A binder for this site has to reconcile two kinds of chemistry. The largely helical surface mixes aromatic and aliphatic side chains, which favor burial, with charged and polar groups, which are costly to strip of water unless they find partners. The target is a DUF4037 domain-containing protein, or possibly one domain of it, from an unclassified Ktedonobacter, and the binder is a nanobody. All structures and binding outcomes here are computational estimates, and none has been measured.

Target: MIHQWQQQAHLYPDALSVAVINRHALIDHFWRWEMLLHRQQNLMLLYHTFSQVQMKVLHVLLGINHVYFFGFKWLDVVEHRLSIAPAGLSDRLRQVYQTEPVAGAQQLAALVEETYDLVEQHVPGVDVDRLRRIFRYRRPSWEQSPPV

Starting nanobody: DVQLVESGGGLVQPGGSLRLSCAASGRTFRYYSMGWFRQAPGKAREFVVAIDTDGNTEDAVSLEGRFTISRDNAKNTVYLQINSLRPEDTAVYYCASAVLWFSDYLRQPSYWLYWGQGTLVTVSS

Predicted starting complex, target first:
Amino acid sequence: MIHQWQQQAHLYPDALSVAVINRHALIDHFWRWEMLLHRQQNLMLLYHTFSQVQMKVLHVLLGINHVYFFGFKWLDVVEHRLSIAPAGLSDRLRQVYQTEPVAGAQQLAALVEETYDLVEQHVPGVDVDRLRRIFRYRRPSWEQSPPV
Amino acid sequence: DVQLVESGGGLVQPGGSLRLSCAASGRTFRYYSMGWFRQAPGKAREFVVAIDTDGNTEDAVSLEGRFTISRDNAKNTVYLQINSLRPEDTAVYYCASAVLWFSDYLRQPSYWLYWGQGTLVTVSS
């Protein structure tokens, strides 16, 4: 019985891939990085926002690759399991935190767009155009406050 | 990754025109903002002009509208049209790409992710 459940847990149907991606791929809070950095000078919330976006990217890549679990301590394992991933994924994810915050934001945004490219190429049934529009949406400057 | 290769540089006379090209390799070209920078001998790299994914442009006010950027997503190519060339336009011209578009950051070279090797433009009599 347990062995059968472990074998069934290794099965990762295409419908589950779509569901995982739809659950995790929406990124609607990245726009606040500029305000957190320059207006509020709140590096803790800035890097928390980066980490949340990074986790969404990693969950989506797990969905594309039909892999069930993930975590920061698994970066080396993730590289070996994620055959469909942005080039240089692990190094680029680390670079987000090792460079100036503006350059880090650019690197993370590039990883998001490349991840959406991979969803579009490999996972029919996900509305990638909507995901990109929401990710790229910026509130007008007179409304730029953190959502509560 | 995006690889960028500039071309079209050369020697031109003052008052002439020149068109630079930047060929991009990569499957996501249409989702990148593109820009041109230049670096004269002994000077810092300076912003010239940029274009977003929707065709909106931003240019350096000091260049008086003499520099026009355009893009062709079907050819993965961005262009720089330089008109009324002056000797002070002599520089190495660099193509760059970025994902984010915020007007306040476009002039900072560190804002841009990927860079070409540059093409030399020399303006002399």

Residues are numbered sequentially along each chain, not by an antibody scheme. The starting nanobody reaches the target through CDR1 and, chiefly, CDR3. It is the first baseline, and each design is built on the current baseline and compared with it.

The first design changes Y to V at position 111, in CDR3, and ranks about the same. Valine, like tyrosine, rests against target V102 and forms a backbone hydrogen bond to target Q106, so the ring appears dispensable. The baseline stays.

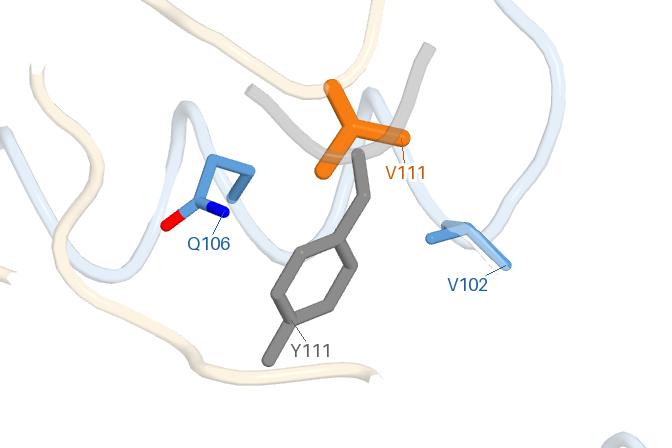
Y to V at position 111 beside target V102 and Q106, with the old side chain gray, the new one orange and target residues blue. Throughout, dashed lines are the polar contacts of just the one model drawn; the text counts only contacts that most of the models share.

Changing Y to K at position 31, in CDR1, makes no appreciable difference in silico. Lysine keeps the packing on target R132 and the backbone bond to target R136, and adds a salt bridge to target D117. Repulsion from R132 and the loss of binder T28's contact with D117 may offset that gain. The edit is not kept.

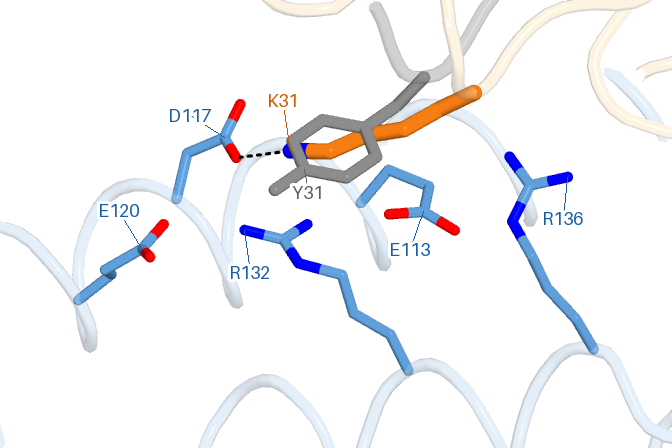
Y to K at position 31 near target D117, R132 and R136.

A design with T to S at position 28, Y to R at position 31 and E to K at position 58 is predicted to improve binding. Binder S28 hydrogen-bonds to target D117, where threonine only packed. Binder R31 remains close to target R132 but pairs with target D117 and E120, perhaps because its broad guanidinium group can span neighboring acids. Position 58, in CDR2, makes no stable contact either way. The edits share the credit and enter the baseline together.

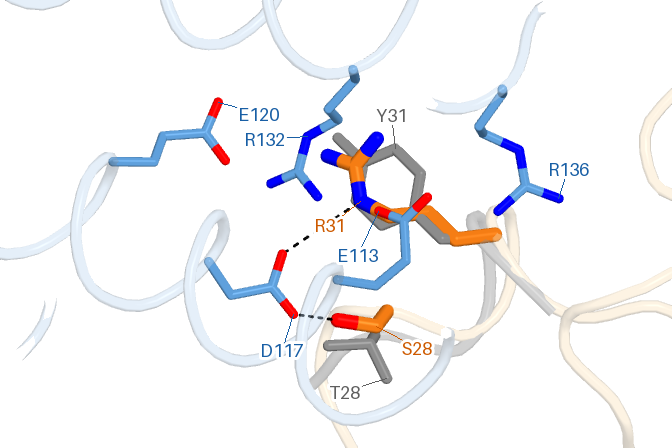
Y to R at position 31 and T to S at position 28 near target D117, E120 and R132.

With R to Y at position 31, V to Y at position 99 and Y to G at position 105, the modelled interface deteriorates sharply. No reliable binding mode emerges. The edits remove the salt bridges of binder R31, add bulk against target A109 and A110, and take a ring away from target H38 and V102. Any of these could be responsible, and none is kept.

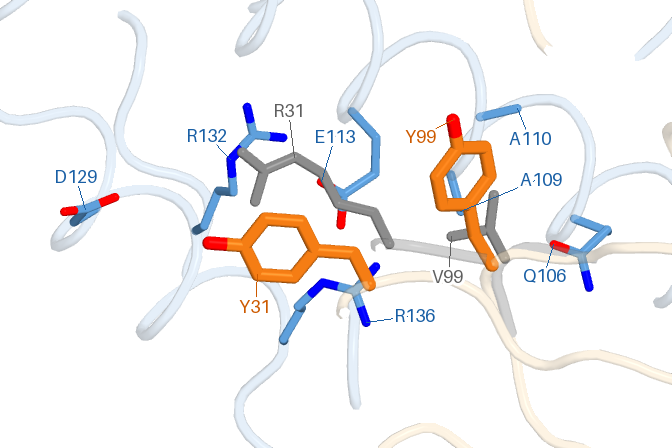
V to Y at position 99 and R to Y at position 31, with target A109, A110, R132 and R136.

Changing Y to R at position 111 ranks far lower, also without a trustworthy complex. Since valine is tolerated here, the likely difficulty is a long, charged side chain beside the nonpolar target V102. The baseline holds.

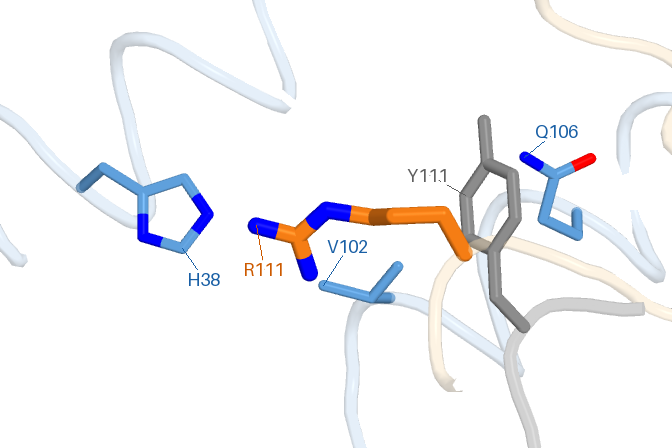
Y to R at position 111 near target H38, V102 and Q106.

Combining S to K at position 103 with Y to F at position 105, both in CDR3, outperforms the baseline in silico. Position 103, previously unengaged, forms a backbone hydrogen bond to target E34. Binder F105 keeps the contacts with target H38 and V102 and extends them to E34 and L37, plausibly because it has no hydroxyl to accommodate. Binder D52 and W101 gain side-chain contacts with target R138, although some polar links elsewhere lapse, including that from binder R31 to target E120. This design becomes the baseline.

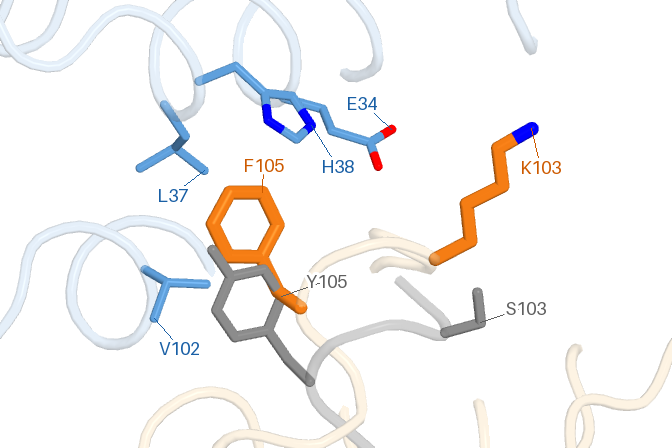
Y to F at position 105 and S to K at position 103, with target E34, L37, H38 and V102.

Changing L to G at position 100 and D to G at position 104 is expected to hurt considerably. Binder L100 lies against target F30, W33, Q106 and A109, whereas glycine only grazes target W31. Position 104 loses its hydrogen bond to target H38. Lost burial and a floppier loop are both plausible causes, and the design is dropped.

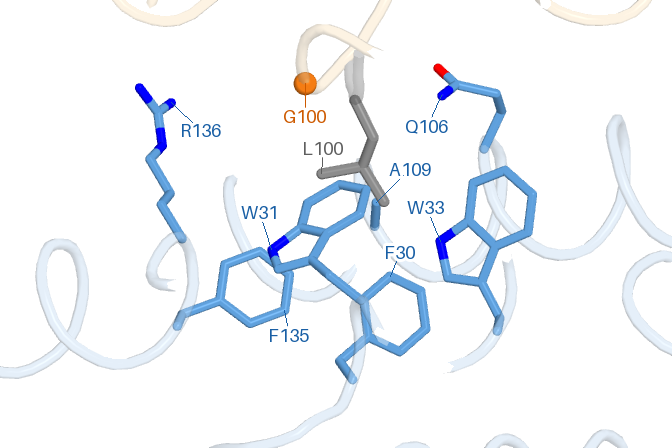
L to G at position 100 among target F30, W33, Q106 and A109.

A design with D to H at position 104, F to N at position 105 and S to H at position 110 underperforms badly in silico. Binder H110 preserves a hydrogen bond to target E100, but H104 disengages, and the small, polar N105 hardly reaches target H38. The patch that phenylalanine covered is left bare, which probably contributes. The baseline is unchanged.

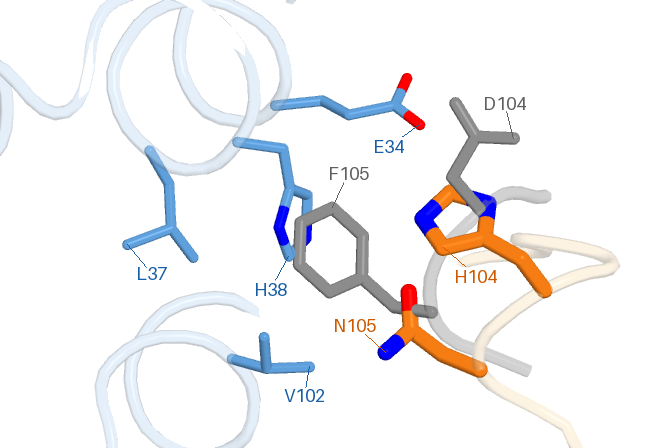
F to N at position 105 and D to H at position 104 near target E34, L37 and H38.

Changing F to R at position 102 is predicted to impair binding. Arginine forms a salt bridge with target E34, but gives up the ring's packing on target F30 and L37 and approaches the like-charged target R138, which loses binder D52 and W101. The new ion pair seems poor compensation, and phenylalanine stays.

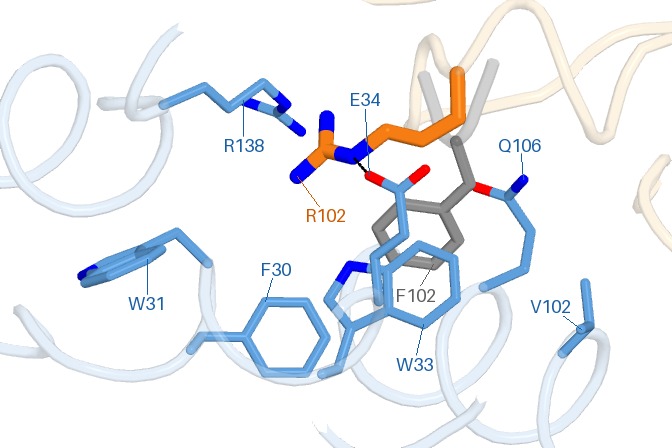
F to R at position 102 near target F30, W33, E34 and R138.

With V to L at position 99, Q to R at position 108 and S to P at position 110, the design ranks much lower. Binder L99 extends to target E113 but loses the backbone bond to target R136. Binder R108 pairs with target E100, while P110 gives up serine's hydrogen bond to it. Contacts with target R138 also fall away, suggesting a shifted loop. These edits are discarded.

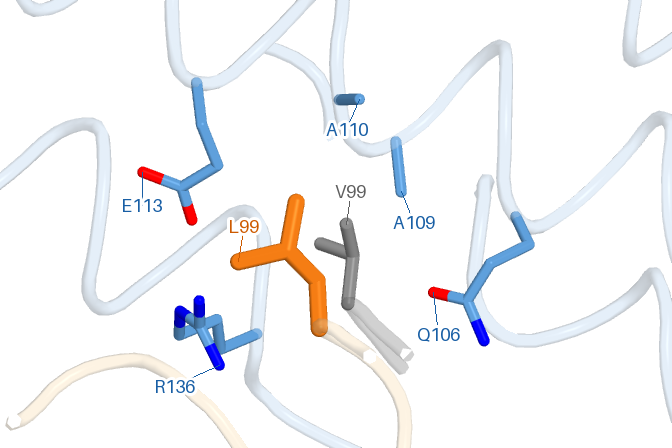
V to L at position 99 beside target A109, A110, E113 and R136.

Changing L to R at position 113 is expected to hurt severely. Leucine lies against target Q106 and Q107, whereas the arginine design has no dependable pose. Polar neighbors apparently need not welcome a charge, perhaps because leucine covers their methylene groups. Leucine is retained.

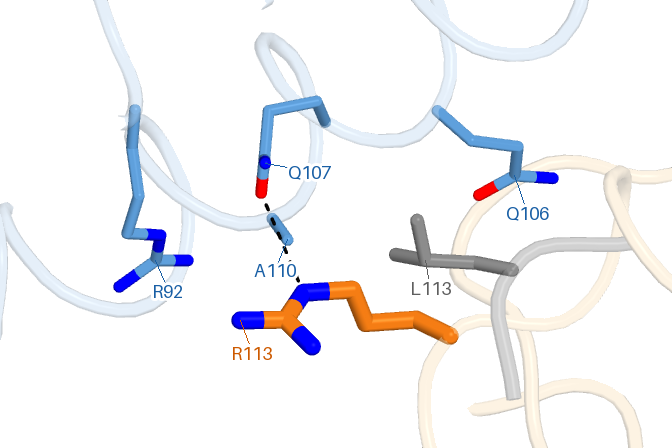
L to R at position 113 near target Q106 and Q107.

The modelled interface deteriorates with R to G at position 27 and F to G at position 102. CDR1 loses a salt bridge to target E114, and binder G102 merely brushes target W33 and E34. Binder F105 and Y111 pick up contacts with W33, seemingly too little to compensate. Neither edit is kept.

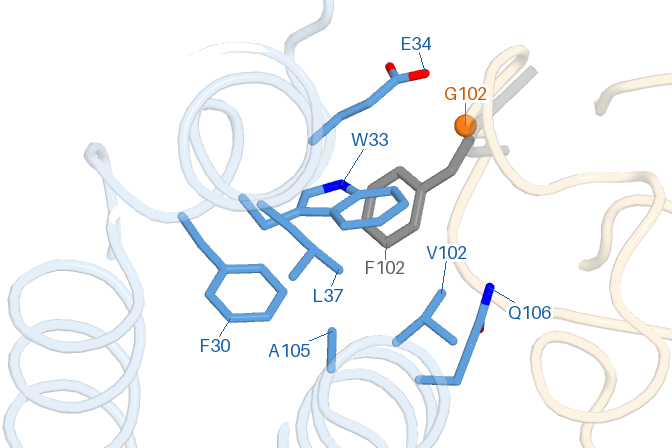
F to G at position 102 among target F30, W33, E34 and L37.

A design with W to F at position 101, D to W at position 104 and Y to R at position 114 ranks lower. Binder F101 no longer reaches target R138, and R114 finds no partner where tyrosine was already marginal. Binder W104 removes a like-charge encounter with target E34 but replaces the hydrogen bond to target H38 with packing alone. The causes cannot be separated, and the baseline stands.

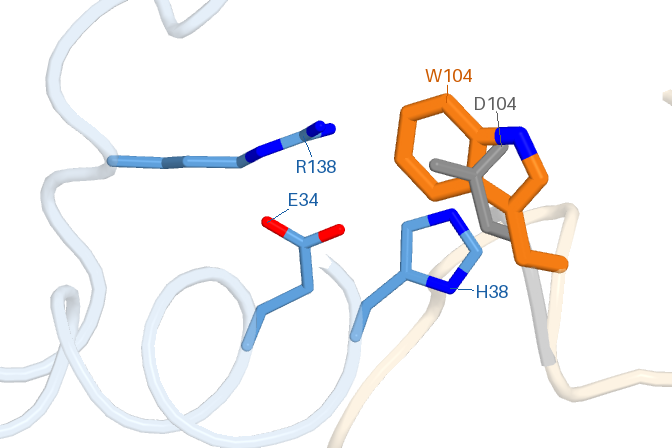
D to W at position 104 near target E34, H38 and R138.

Changing Y to T at position 111 is expected to help. Threonine keeps the contact with target V102 and restores the backbone bond to target Q106, which tyrosine lacks in this baseline. Binder F102 now reaches both residues too, and binder D104 gains a backbone bond to target E34. A compact side chain may let the loop settle, although valine's neutral result in the starting design suggests that context or the hydroxyl also matters. The edit joins the baseline.

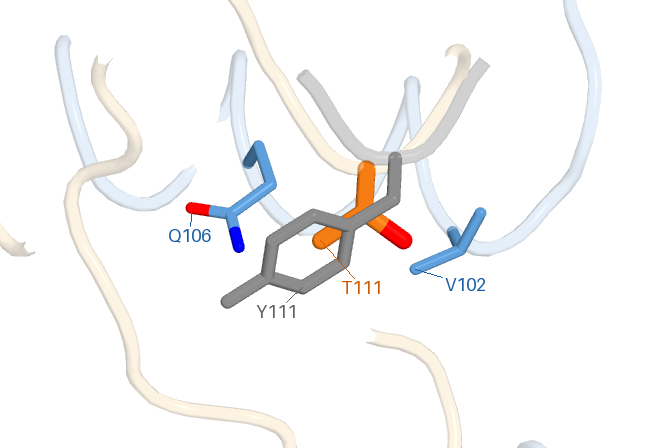
Y to T at position 111 beside target V102 and Q106.

Changing A to N at position 98 and F to Y at position 105 is predicted to impair binding greatly. Binder N98 makes fuller contact with target Q106, but Y105 keeps only target V102, losing E34, L37 and H38. Binder D52 also releases target R138. This fits a preference for phenylalanine, though neither comparison isolates it. The design is set aside.

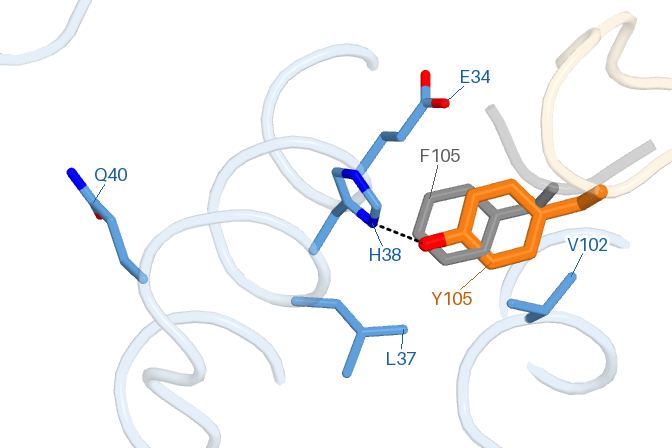
F to Y at position 105 near target E34, L37, H38 and V102.

The best design overall therefore carries S28, R31, K58, K103, F105 and T111. It ranks far higher than the starting nanobody, with a confidently predicted interface.

Final nanobody: DVQLVESGGGLVQPGGSLRLSCAASGRSFRRYSMGWFRQAPGKAREFVVAIDTDGNTKDAVSLEGRFTISRDNAKNTVYLQINSLRPEDTAVYYCASAVLWFKDFLRQPSTWLYWGQGTLVTVSS

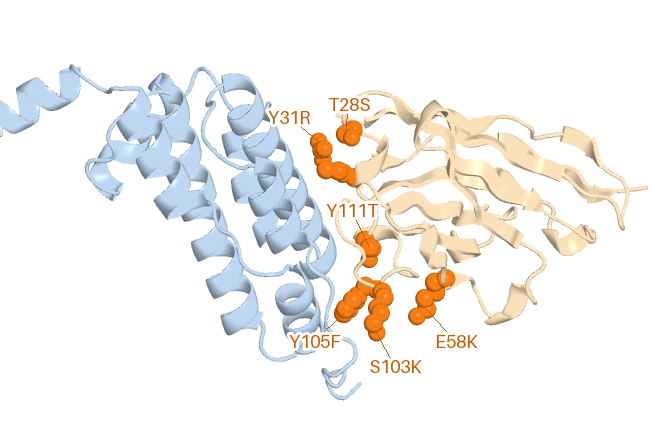
The final complex, with the target pale blue, the binder pale orange and side chains that differ from the start as orange spheres.

The predictions favor a hydrophobic CDR3 core, with binder L100 and F102 on target F30 and W33, F105 over target L37, H38 and V102, and L113 along target Q106 and Q107. Compact binder residues, V99 and T111, suit the positions whose backbones join L100 in bonding to target Q106. Around this core, the favored design places binder R27 and R31 against target E114, E113 and D117, binder D52 and W101 against target R138, and the hydrogen-bonding binder D104 and S110 against target H38 and E100.

The clearest things to avoid are arginines at binder positions 102, 111 and 113, each disfavored as a single edit. Combined edits also argue, less directly, against glycine at packing positions, extra bulk at position 99 and polar groups at position 105. In these models, charge is best placed at the rim, with close nonpolar packing preserved at the center.